# Mutating a minibinder against GldD

The target is the gliding motility lipoprotein GldD from Lutibacter.

Target sequence: MKNILLVIIILFASCKPCQTINYTLSNPVSAKTMNCPENGDCSLELIPNKSLEFKKDEFGISYPIITEGNKTILKYTYNRNPITNIQDSNYTEIVYAELDKTIEEISLTSKELQTIKLYFGRLCYCKGETGFYPIKNGNFKMVKSGKNNLIIDIEFEISEVPQIISKISETISLKSNKTN

Starting minibinder: MEYVEMVKEAAEEYGIDVKFTDDYEIYESSDNLVLVVKTEDGTLFHAFYEKDEDGNFKLVYFIKRSKGDSYMYRV

In silico complex, binder last:
């Protein structure tokens, strides 16, 4: 009565390759950009230990609030050179996002872009065409490259205001920037 | 308050004569400050400040906002 099955237990519990560790920043890092429009400067920064929120004013225009927190802010900035002899010719575009403290690979499309608070800012002396706007059309991709690098690709379209920057493709090192 | 006076003085250099109310919001972190303040005629000012090398907040720009209109002024 009781036939105990001989179970050949194959004990090869191979752990799939352990995932590479996620990045955690202690200090801000930045990258020079390779494809900045002429007559301006472009930079991409990752700023740890912050919290990003966009509040909307009574006229429906958003503005950023940056406070101490446990997130990482992505800030891309395009600054056009001022025009000689025109004092109010300064022009800036900004892209903001809020990433987790531990930076992981991300691939998001239009409907998902607000999960990282992806916003476009236009700052200029230009009637009615300044402020911050949610990016609702585009994609955001962040992938690892080698041990200490991220490749960040953002493509987007804004209809509320003019834009110069519609594509960001940068490689950023997560090691500390050089001190000088 | 000091920050409201800073944006008032900057606006006056642009020829903007403003009377701010006591209706304001301030948001401060270790390296930036945002002031949102209303004027008596119903416009809003958004002022952005950054720390200088001495640890003092300096006004960088402000945005004057009304219904359907907004302008950024760099300081």
């Amino acid at each position: 009565m009781k036939n105990i099955l001989l179970v050949i237990i194959i004990l090869f519990a191979s752990c799939k390759p352990c995932q590479t560790i996620n990045y955690t920043l202690s200090n801000p890092v930045s990258a020079k950009t390779m494809n900045c429009p002429e007559n301006g400067d472009c930079s991409l920064e990752l700023i740890p230990n912050k919290s990003l929120e966009f509040k909307k004013d009574e006229f429906g225009i958003s503005y950023p609030i940056i406070t101490e927190g446990n997130k990482t802010i992505l800030k891309y900035t395009y600054n056009r050179n001022p025009i000689t002899n025109i004092q109010d010719s300064n022009y800036t575009e900004i892209v903001y996002a809020e990433l987790d403290k531990t930076i992981e690979e991300i691939s998001l499309t239009s409907k998902e872009l607000q999960t990282i608070k992806l916003y476009f800012g236009r700052l200029c002396y230009c009637k009615g065409e300044t402020g911050f706007y949610p990016i609702k059309n585009g994609n955001f991709k962040m992938v690892k490259s080698g041990k200490n690098n991220l490749i960040i690709d953002i493509e987007f379209e804004i209809s509320e205001v003019p834009q110069i920057i519609s594509k960001i493709s940068e490689t950023i090192s997560l090691k500390s920037n050089k001190t000088n | 308050m000091e920050y409201v006076e800073m944006v008032k003085e900057a606006a006056e250099e642009y020829g903007i004569d403003v009377k701010f109310t006591d209706d304001y919001e301030i948001y401060e972190s270790s390296d930036n400050l945002v002031l949102v303040v209303k004027t008596e005629d119903g416009t809003l000012f958004h002022a952005f400040y950054e720390k200088d090398e001495d640890g003092n907040f300096k006004l960088v720009y402000f945005i004057k906002r009304s219904k359907g209109d907004s302008y950024m002024y760099r300081v």

Every structure and binding outcome here is a prediction, with no laboratory measurement behind it.

## 1. V36S, R65K, D69E

In the binder's sheet, Val36 rested against target Tyr63, Arg65 formed a salt bridge with target Asp57, and Asp69 hydrogen-bonded to the backbone of target Gly128. Predicted binding was essentially unchanged, and the starting design was kept.

All three interactions disappeared, while binder Glu50 gained a salt bridge to target Lys75. That may have offset the losses, or they may have mattered little.

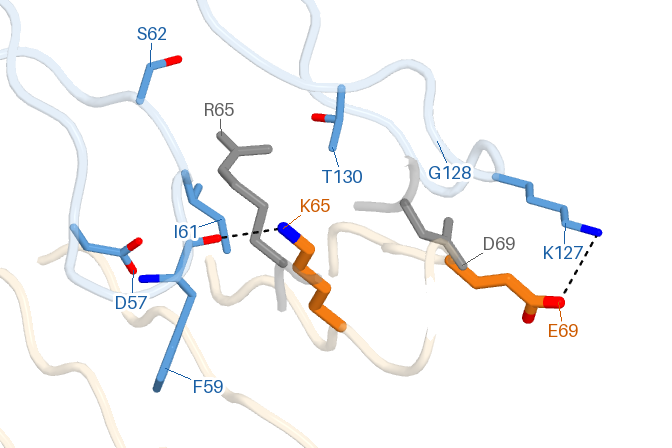
R65K and D69E near target Asp57, Phe59 and Lys127, with old side chains gray, new ones orange and target residues blue. These views use one predicted model apiece and draw its polar contacts as dashes; some don't hold up in repeat predictions, and the text doesn't count them.

## 2. K38Q, S70H, M72R

Binder Lys38 paired with target Glu58. On the fifth strand, Ser70 grazed the target loop around Gly128, and Met72 lay against target Leu123 and Cys124. Computed binding went down sharply.

The mutant could not be placed reliably on the target. Removing a salt bridge and putting a charge beside a leucine are both plausible causes.

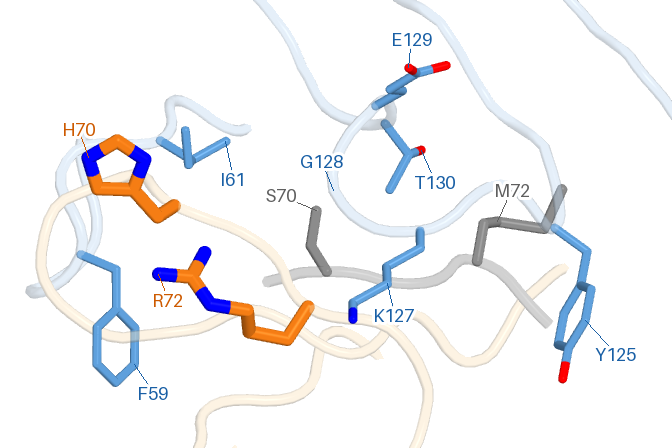
S70H and M72R overlaid on the earlier pose, near target Tyr125, Lys127 and Thr130.

## 3. S29H, L44W, I63S

These mutations fell on three binder strands. Ser29 touched target Thr67 and Glu68, Leu44 met target Asp57 and Phe59, and Ile63 brushed target Leu123 and Thr130. Predicted binding was greatly reduced.

No dependable pose emerged. Histidine and tryptophan may have crowded their sites, while serine offered less hydrophobic surface than isoleucine.

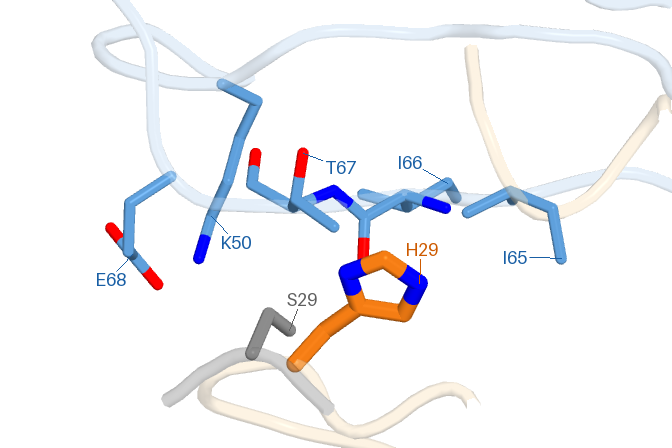
S29H overlaid on the earlier pose, beside target Lys50, Thr67 and Glu68.

## 4. E25F, V34L

Glu25, on the binder's first strand, only skimmed target Tyr63, while Val34 on the second sat against target Ile65. Computed binding stayed about level, so neither mutation was kept.

Phe25 found no lasting partner, and Leu34 contacted target Tyr63 instead of Ile65. Exchanging one hydrophobic contact for another apparently gained little.

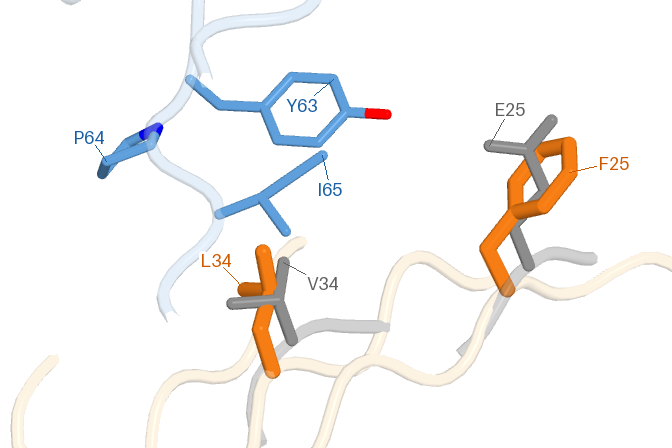
V34L and E25F near target Tyr63, Pro64 and Ile65.

## 5. Y27N, D31E, Y71V

Binder Tyr27 covered target Lys55 and Ile65, the loop residue Asp31 paired with target Lys50, and Tyr71 leaned on target Tyr125 and Lys127. The combination was predicted to impair binding.

Its position on the target was uncertain. Since Glu31 kept the negative charge, losing two broad aromatic surfaces seems the likelier explanation.

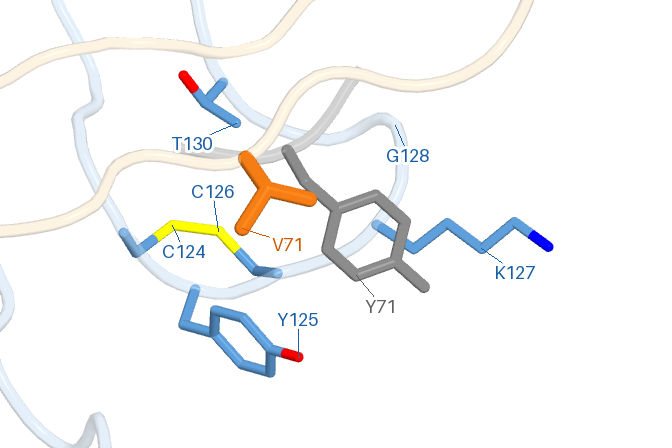
Y71V beside target Tyr125 and Lys127.

## 6. V34I, K38I, S66M

On the binder's second strand, Val34 touched target Ile65 and Lys38 bridged to target Glu58. Ser66, on the fourth, lay just within reach of target Phe59. Computed binding went down.

Ile34 preserved its contact and Met66 remained peripheral, but Ile38 lost touch with the target. The missing charge pair is the most evident suspect.

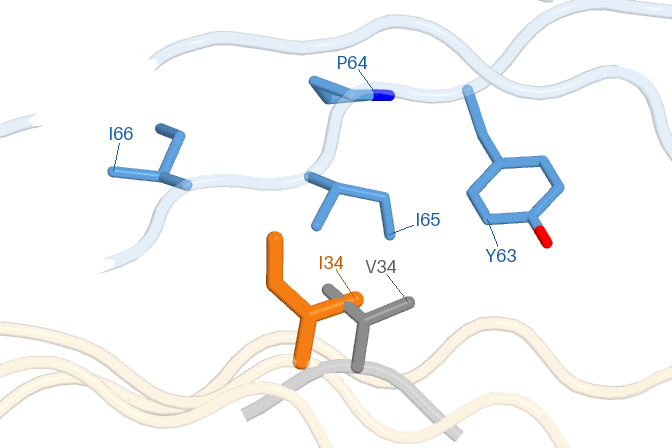
V34I next to target Tyr63, Ile65 and Ile66.

## 7. D31M, S66G, Y73Q

Binder Asp31 formed a salt bridge with target Lys50, Ser66 grazed target Phe59, and Tyr73, in the tail, rested on target Tyr125. Predicted binding was reduced.

Met31 nestled against target Ile47 and Lys50 but could not pair charges. Gln73 left Tyr125, and nearby binder residues 69, 72 and 74 each lost a contact, suggesting that this end had loosened.

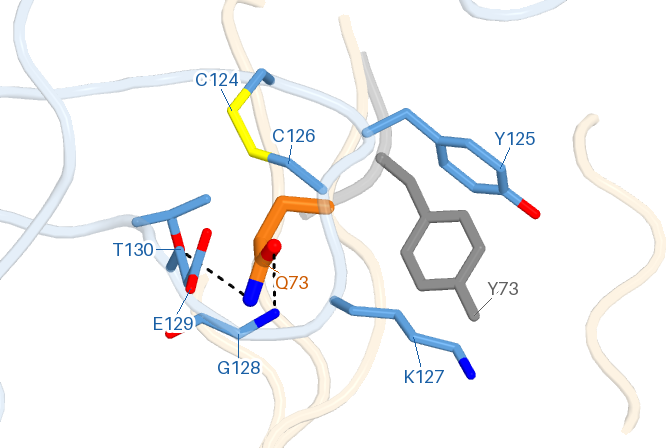
Y73Q near target Cys124 and Tyr125, with the old binder overlaid on the new pose.

## 8. R65Y, M72I, R74P

Binder Arg65 paired with target Asp57 and touched Phe59 and Ile61. Met72 shared a backbone hydrogen bond with target Cys124, and Arg74 hydrogen-bonded to target Thr92. These mutations were predicted to weaken binding.

Tyr65 retained only Ile61, Ile72 only Leu123, and Pro74 had little contact. Because R65K had already shed the salt bridge without a net penalty, the damage may lie mainly at positions 72 and 74.

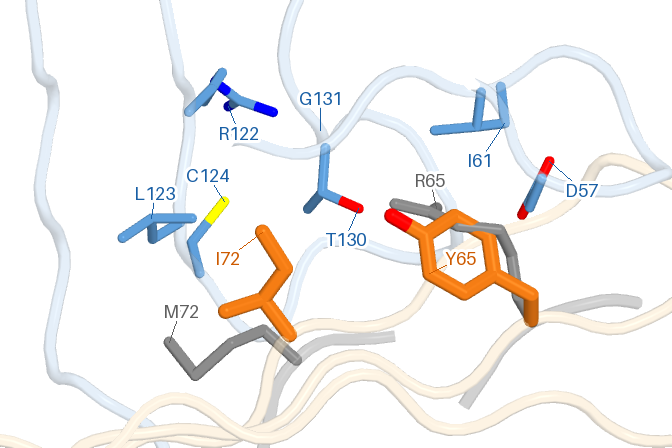
R65Y and M72I near target Asp57, Ile61, Leu123 and Cys124.

## 9. Y27E, H46R, M72Y

Binder Tyr27 lay over target Lys55 and Ile65, His46 on the third strand hydrogen-bonded to target Asp57 and touched Tyr63, and Met72 met target Leu123. Computed binding fell steeply.

No trustworthy pose was found, so the cause is unclear. Two charges arrived where rings had made contact, and either could have been costly to bury.

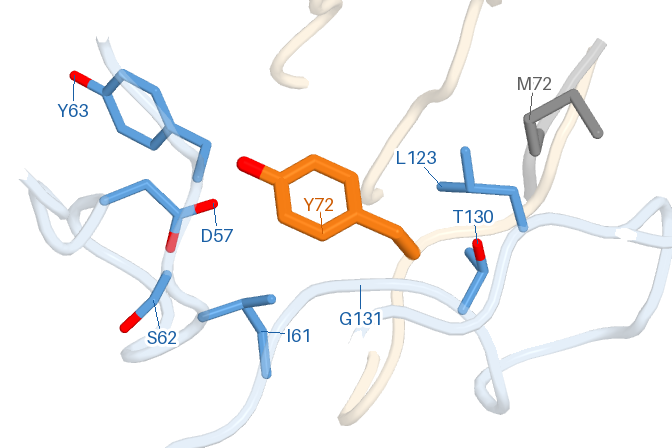
M72Y overlaid on the earlier pose, with target Leu123, Thr130 and Gly131.

## 10. L44F, Y61A, Y71D

Binder Leu44 contacted target Asp57 and Phe59, Tyr61 on the fourth strand rested on target Leu123, and Tyr71 met target Tyr125 and Lys127. Predicted binding dropped.

Phe44 still reached Phe59, and Asp71 kept Tyr125 while hydrogen-bonding to the Lys127 backbone. Ala61 made no lasting contact, so uncovering the hydrophobic Leu123 probably contributed.

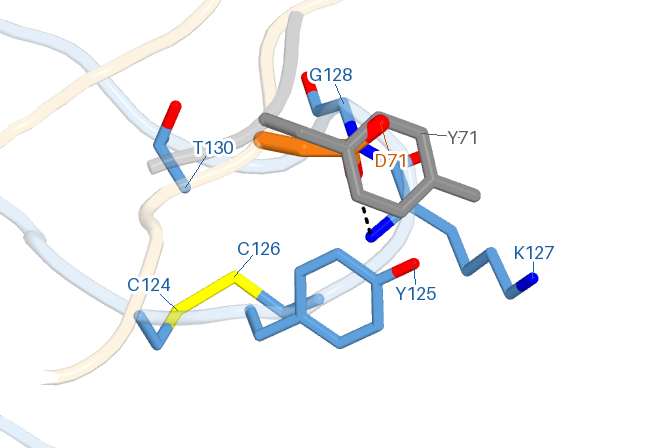
Y71D beside target Tyr125 and Lys127.

## 11. S30D, H46F

In a binder loop, Ser30 hydrogen-bonded to target Lys50 and Glu68, while His46 contacted target Asp57 and Tyr63. Predicted binding improved, making this the best design so far.

Asp30 gained a salt bridge to Lys50 but sat near the like-charged Glu68. Phe46 gave up histidine's hydrogen bond yet still touched both partners. A nonpolar ring may suit the surface beside Tyr63, though the two mutations were not separated.

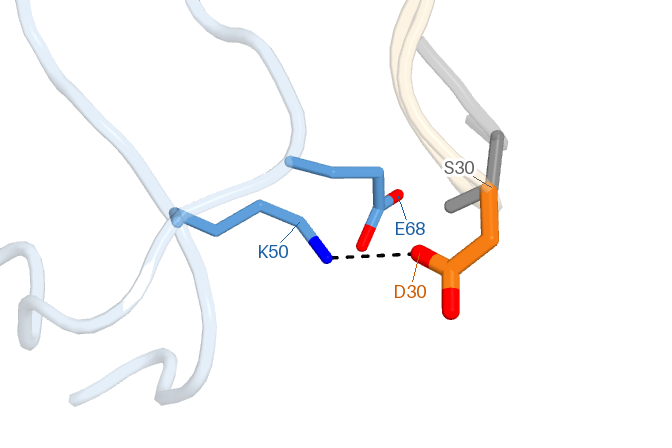
S30D with target Lys50 and Glu68.

## 12. F48M, D69Y

In the new best design, Phe48 on the binder's third strand sat against target Pro64, and Asp69 formed a salt bridge with target Lys127. Computed binding went down substantially.

Both replacements only brushed the target, and binder Asp30 lost its salt bridge too. Flexible methionine probably covered the proline less well than a flat ring, and tyrosine could not supply aspartate's charge.

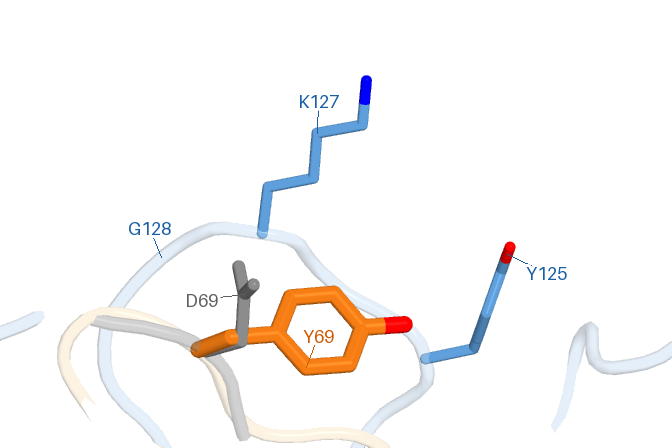
D69Y near target Tyr125, Lys127 and Gly128.

## 13. M6Q, E28I, I63W

Met6, in the binder's helix, made no lasting target contact. Glu28 skimmed target residues 66 to 68, and Ile63 touched target Leu123 and Thr130. The mutant was predicted to impair binding.

Trp63 spread across target Ile61, Tyr63, Leu123, Gly131 and Phe132, but binder Leu44 lost Phe59 and Phe48 lost Pro64. The ring may have displaced its neighbors, or Gln6 may have unsettled the fold.

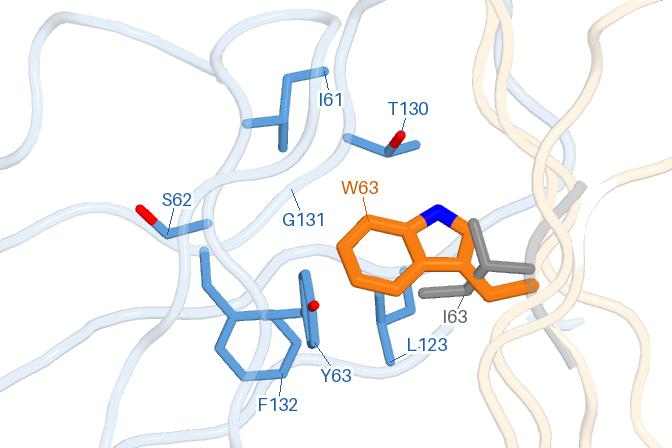
I63W among target Ile61, Tyr63, Leu123 and Phe132.

## 14. K38Y, Y71R

Binder Lys38 paired with target Glu58, and Tyr71 lay against target Tyr125 and Lys127. Predicted binding was reduced.

Tyr38 touched Glu58 without balancing its charge. Arg71 kept both neighbors and added a hydrogen bond to Tyr125, but brought a positive charge near a lysine. Either electrostatic change could explain the decline.

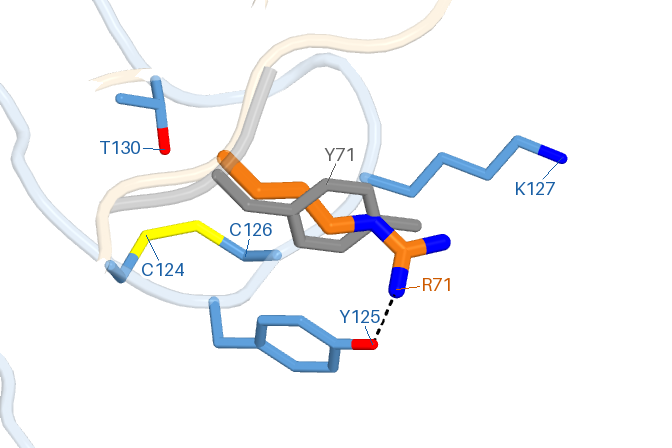
Y71R alongside target Tyr125 and Lys127.

## 15. D31S, L44A, E50K

Binder Asp31 and Glu50 formed salt bridges with target Lys50 and Lys75 respectively, and Leu44 contacted target Asp57 and Phe59. Computed binding declined.

Both bridges vanished, and Ala44 scarcely reached Phe59. These target lysines appear to favor acidic partners, although lost hydrophobic contact could also account for the result.

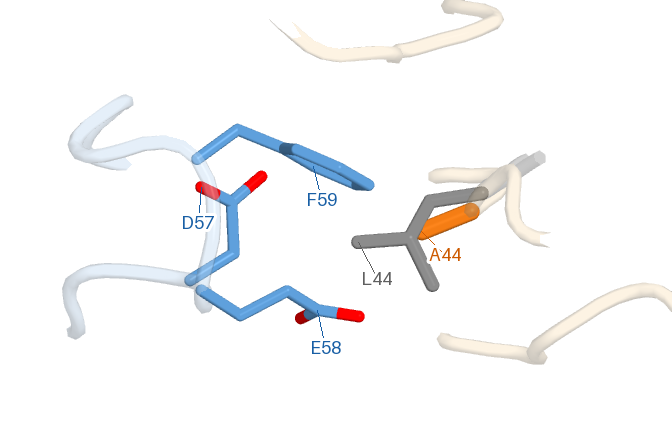
L44A facing target Asp57, Glu58 and Phe59.

## 16. E28I, I63W, M72F

Binder Glu28 grazed target residues 66 to 68, Ile63 met target Leu123 and Thr130, and Met72 contacted target Asn90, Leu123 and Cys124. Computed binding went up, and this became the best design so far.

Ile28 stayed peripheral, Trp63 added target Phe132, and Phe72 added target Tyr91 and Thr92 despite losing the backbone bond to Cys124. Mutant 13 shared two of these mutations, so the difference points to gaining Phe72, keeping Met6, or both. Phenylalanine may fill this patch well. The similar tyrosine fared badly in mutant 9, perhaps because of its hydroxyl or the accompanying mutations.

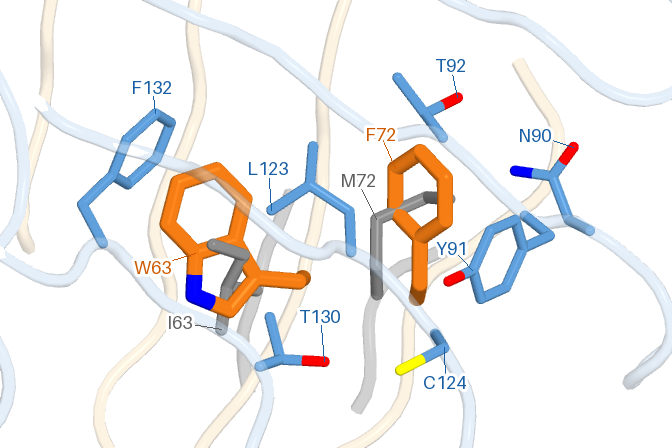
M72F and I63W against target Tyr91, Thr92, Leu123 and Phe132.

## 17. M1N, D30S, N32S

Binder Met1 had no steady partner, Asp30 sat between target Lys50 and Glu68, and Asn32 touched target Ile66. These mutations were predicted to improve binding and were carried forward.

Asn1 made no lasting contact, and Ser32 only brushed Ile66. The restored Ser30 hydrogen-bonded to both Lys50 and Glu68, probably relieving repulsion from the glutamate. This hints that Phe46 drove the gain in mutant 11, though neither comparison isolated one mutation.

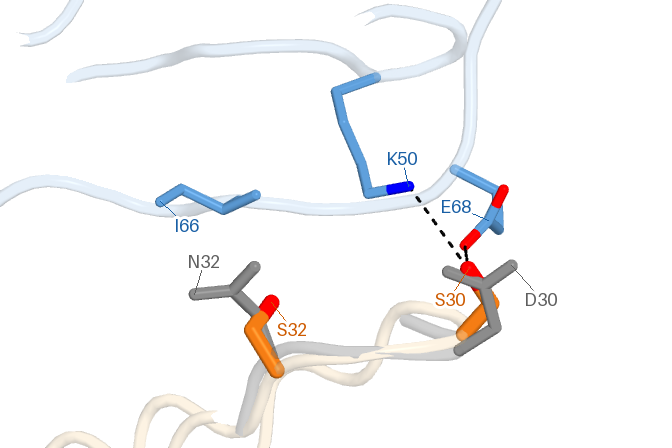
D30S and N32S near target Lys50, Ile66 and Glu68.

## 18. F46M, E50A, E53Q

Binder Phe46 rested on target Asp57 and Tyr63, Glu50 paired with target Lys75, and the loop residue Glu53 had no regular partner. Predicted binding was severely reduced, and the mutations were dropped.

The mutant had no reliable pose. Losing the Glu50 bridge had accompanied a smaller decline in mutant 15, which casts suspicion on removing the Phe46 ring.

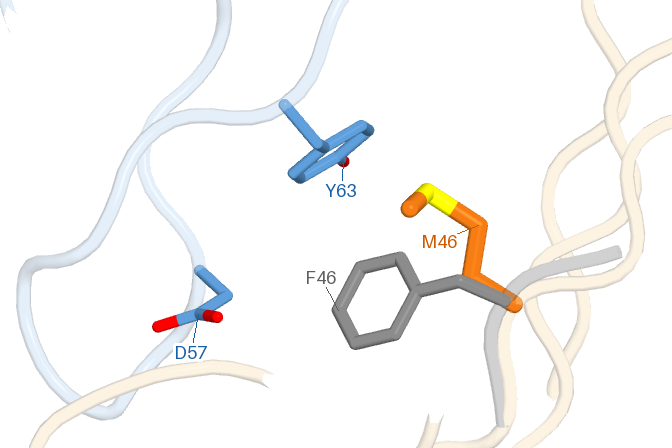
F46M overlaid on the earlier pose, beside target Asp57 and Tyr63.

## What the predictions favor against GldD

Mutant 17 was the best overall, with a confidently modelled interface and far better predicted binding than the start. It carried M1N, E28I, N32S, H46F, I63W and M72F.

Final sequence: NEYVEMVKEAAEEYGIDVKFTDDYEIYISSDSLVLVVKTEDGTLFFAFYEKDEDGNFKLVYFWKRSKGDSYFYRV

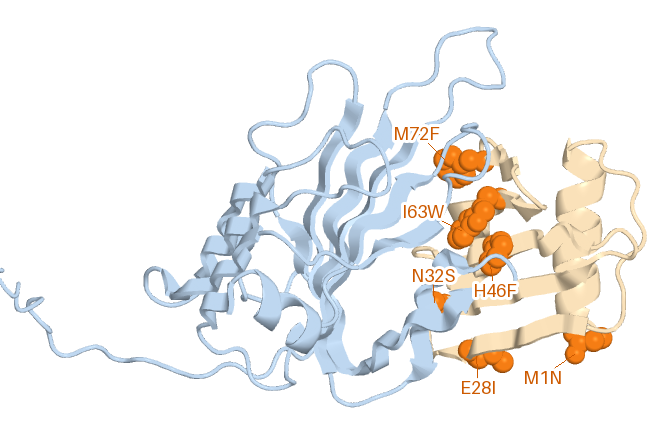
The final complex, with the target pale blue, the binder pale orange and side chains that differ from the start as orange spheres.

The predictions favor a binder sheet rich in aromatic side chains. Phe46 meets target Tyr63, Phe48 covers Pro64, and Tyr27 lies over Ile65. Tyr61, Trp63 and Phe72 surround target Leu123, though tryptophan appeared in an improved design only alongside Phe72. Binder Leu44 and Tyr71 cover target Phe59 and Tyr125.

Around these contacts, the models favor complementary charges: binder Asp31 for target Lys50, Glu50 for Lys75, and Lys38 for Glu58. Binder Glu25 and Arg65 also form salt bridges, but seemed more dispensable. At binder position 30, a small neutral hydroxyl can serve both target Lys50 and Glu68.

Mutations mostly came in groups, so these preferences are inferences. The predictions argue against replacing the contacting rings at 27, 46, 48, 61 and 71 with small, flexible or charged side chains, putting a charge beside target Leu123, or giving up the salt bridges at binder positions 31 and 38 for uncharged contact.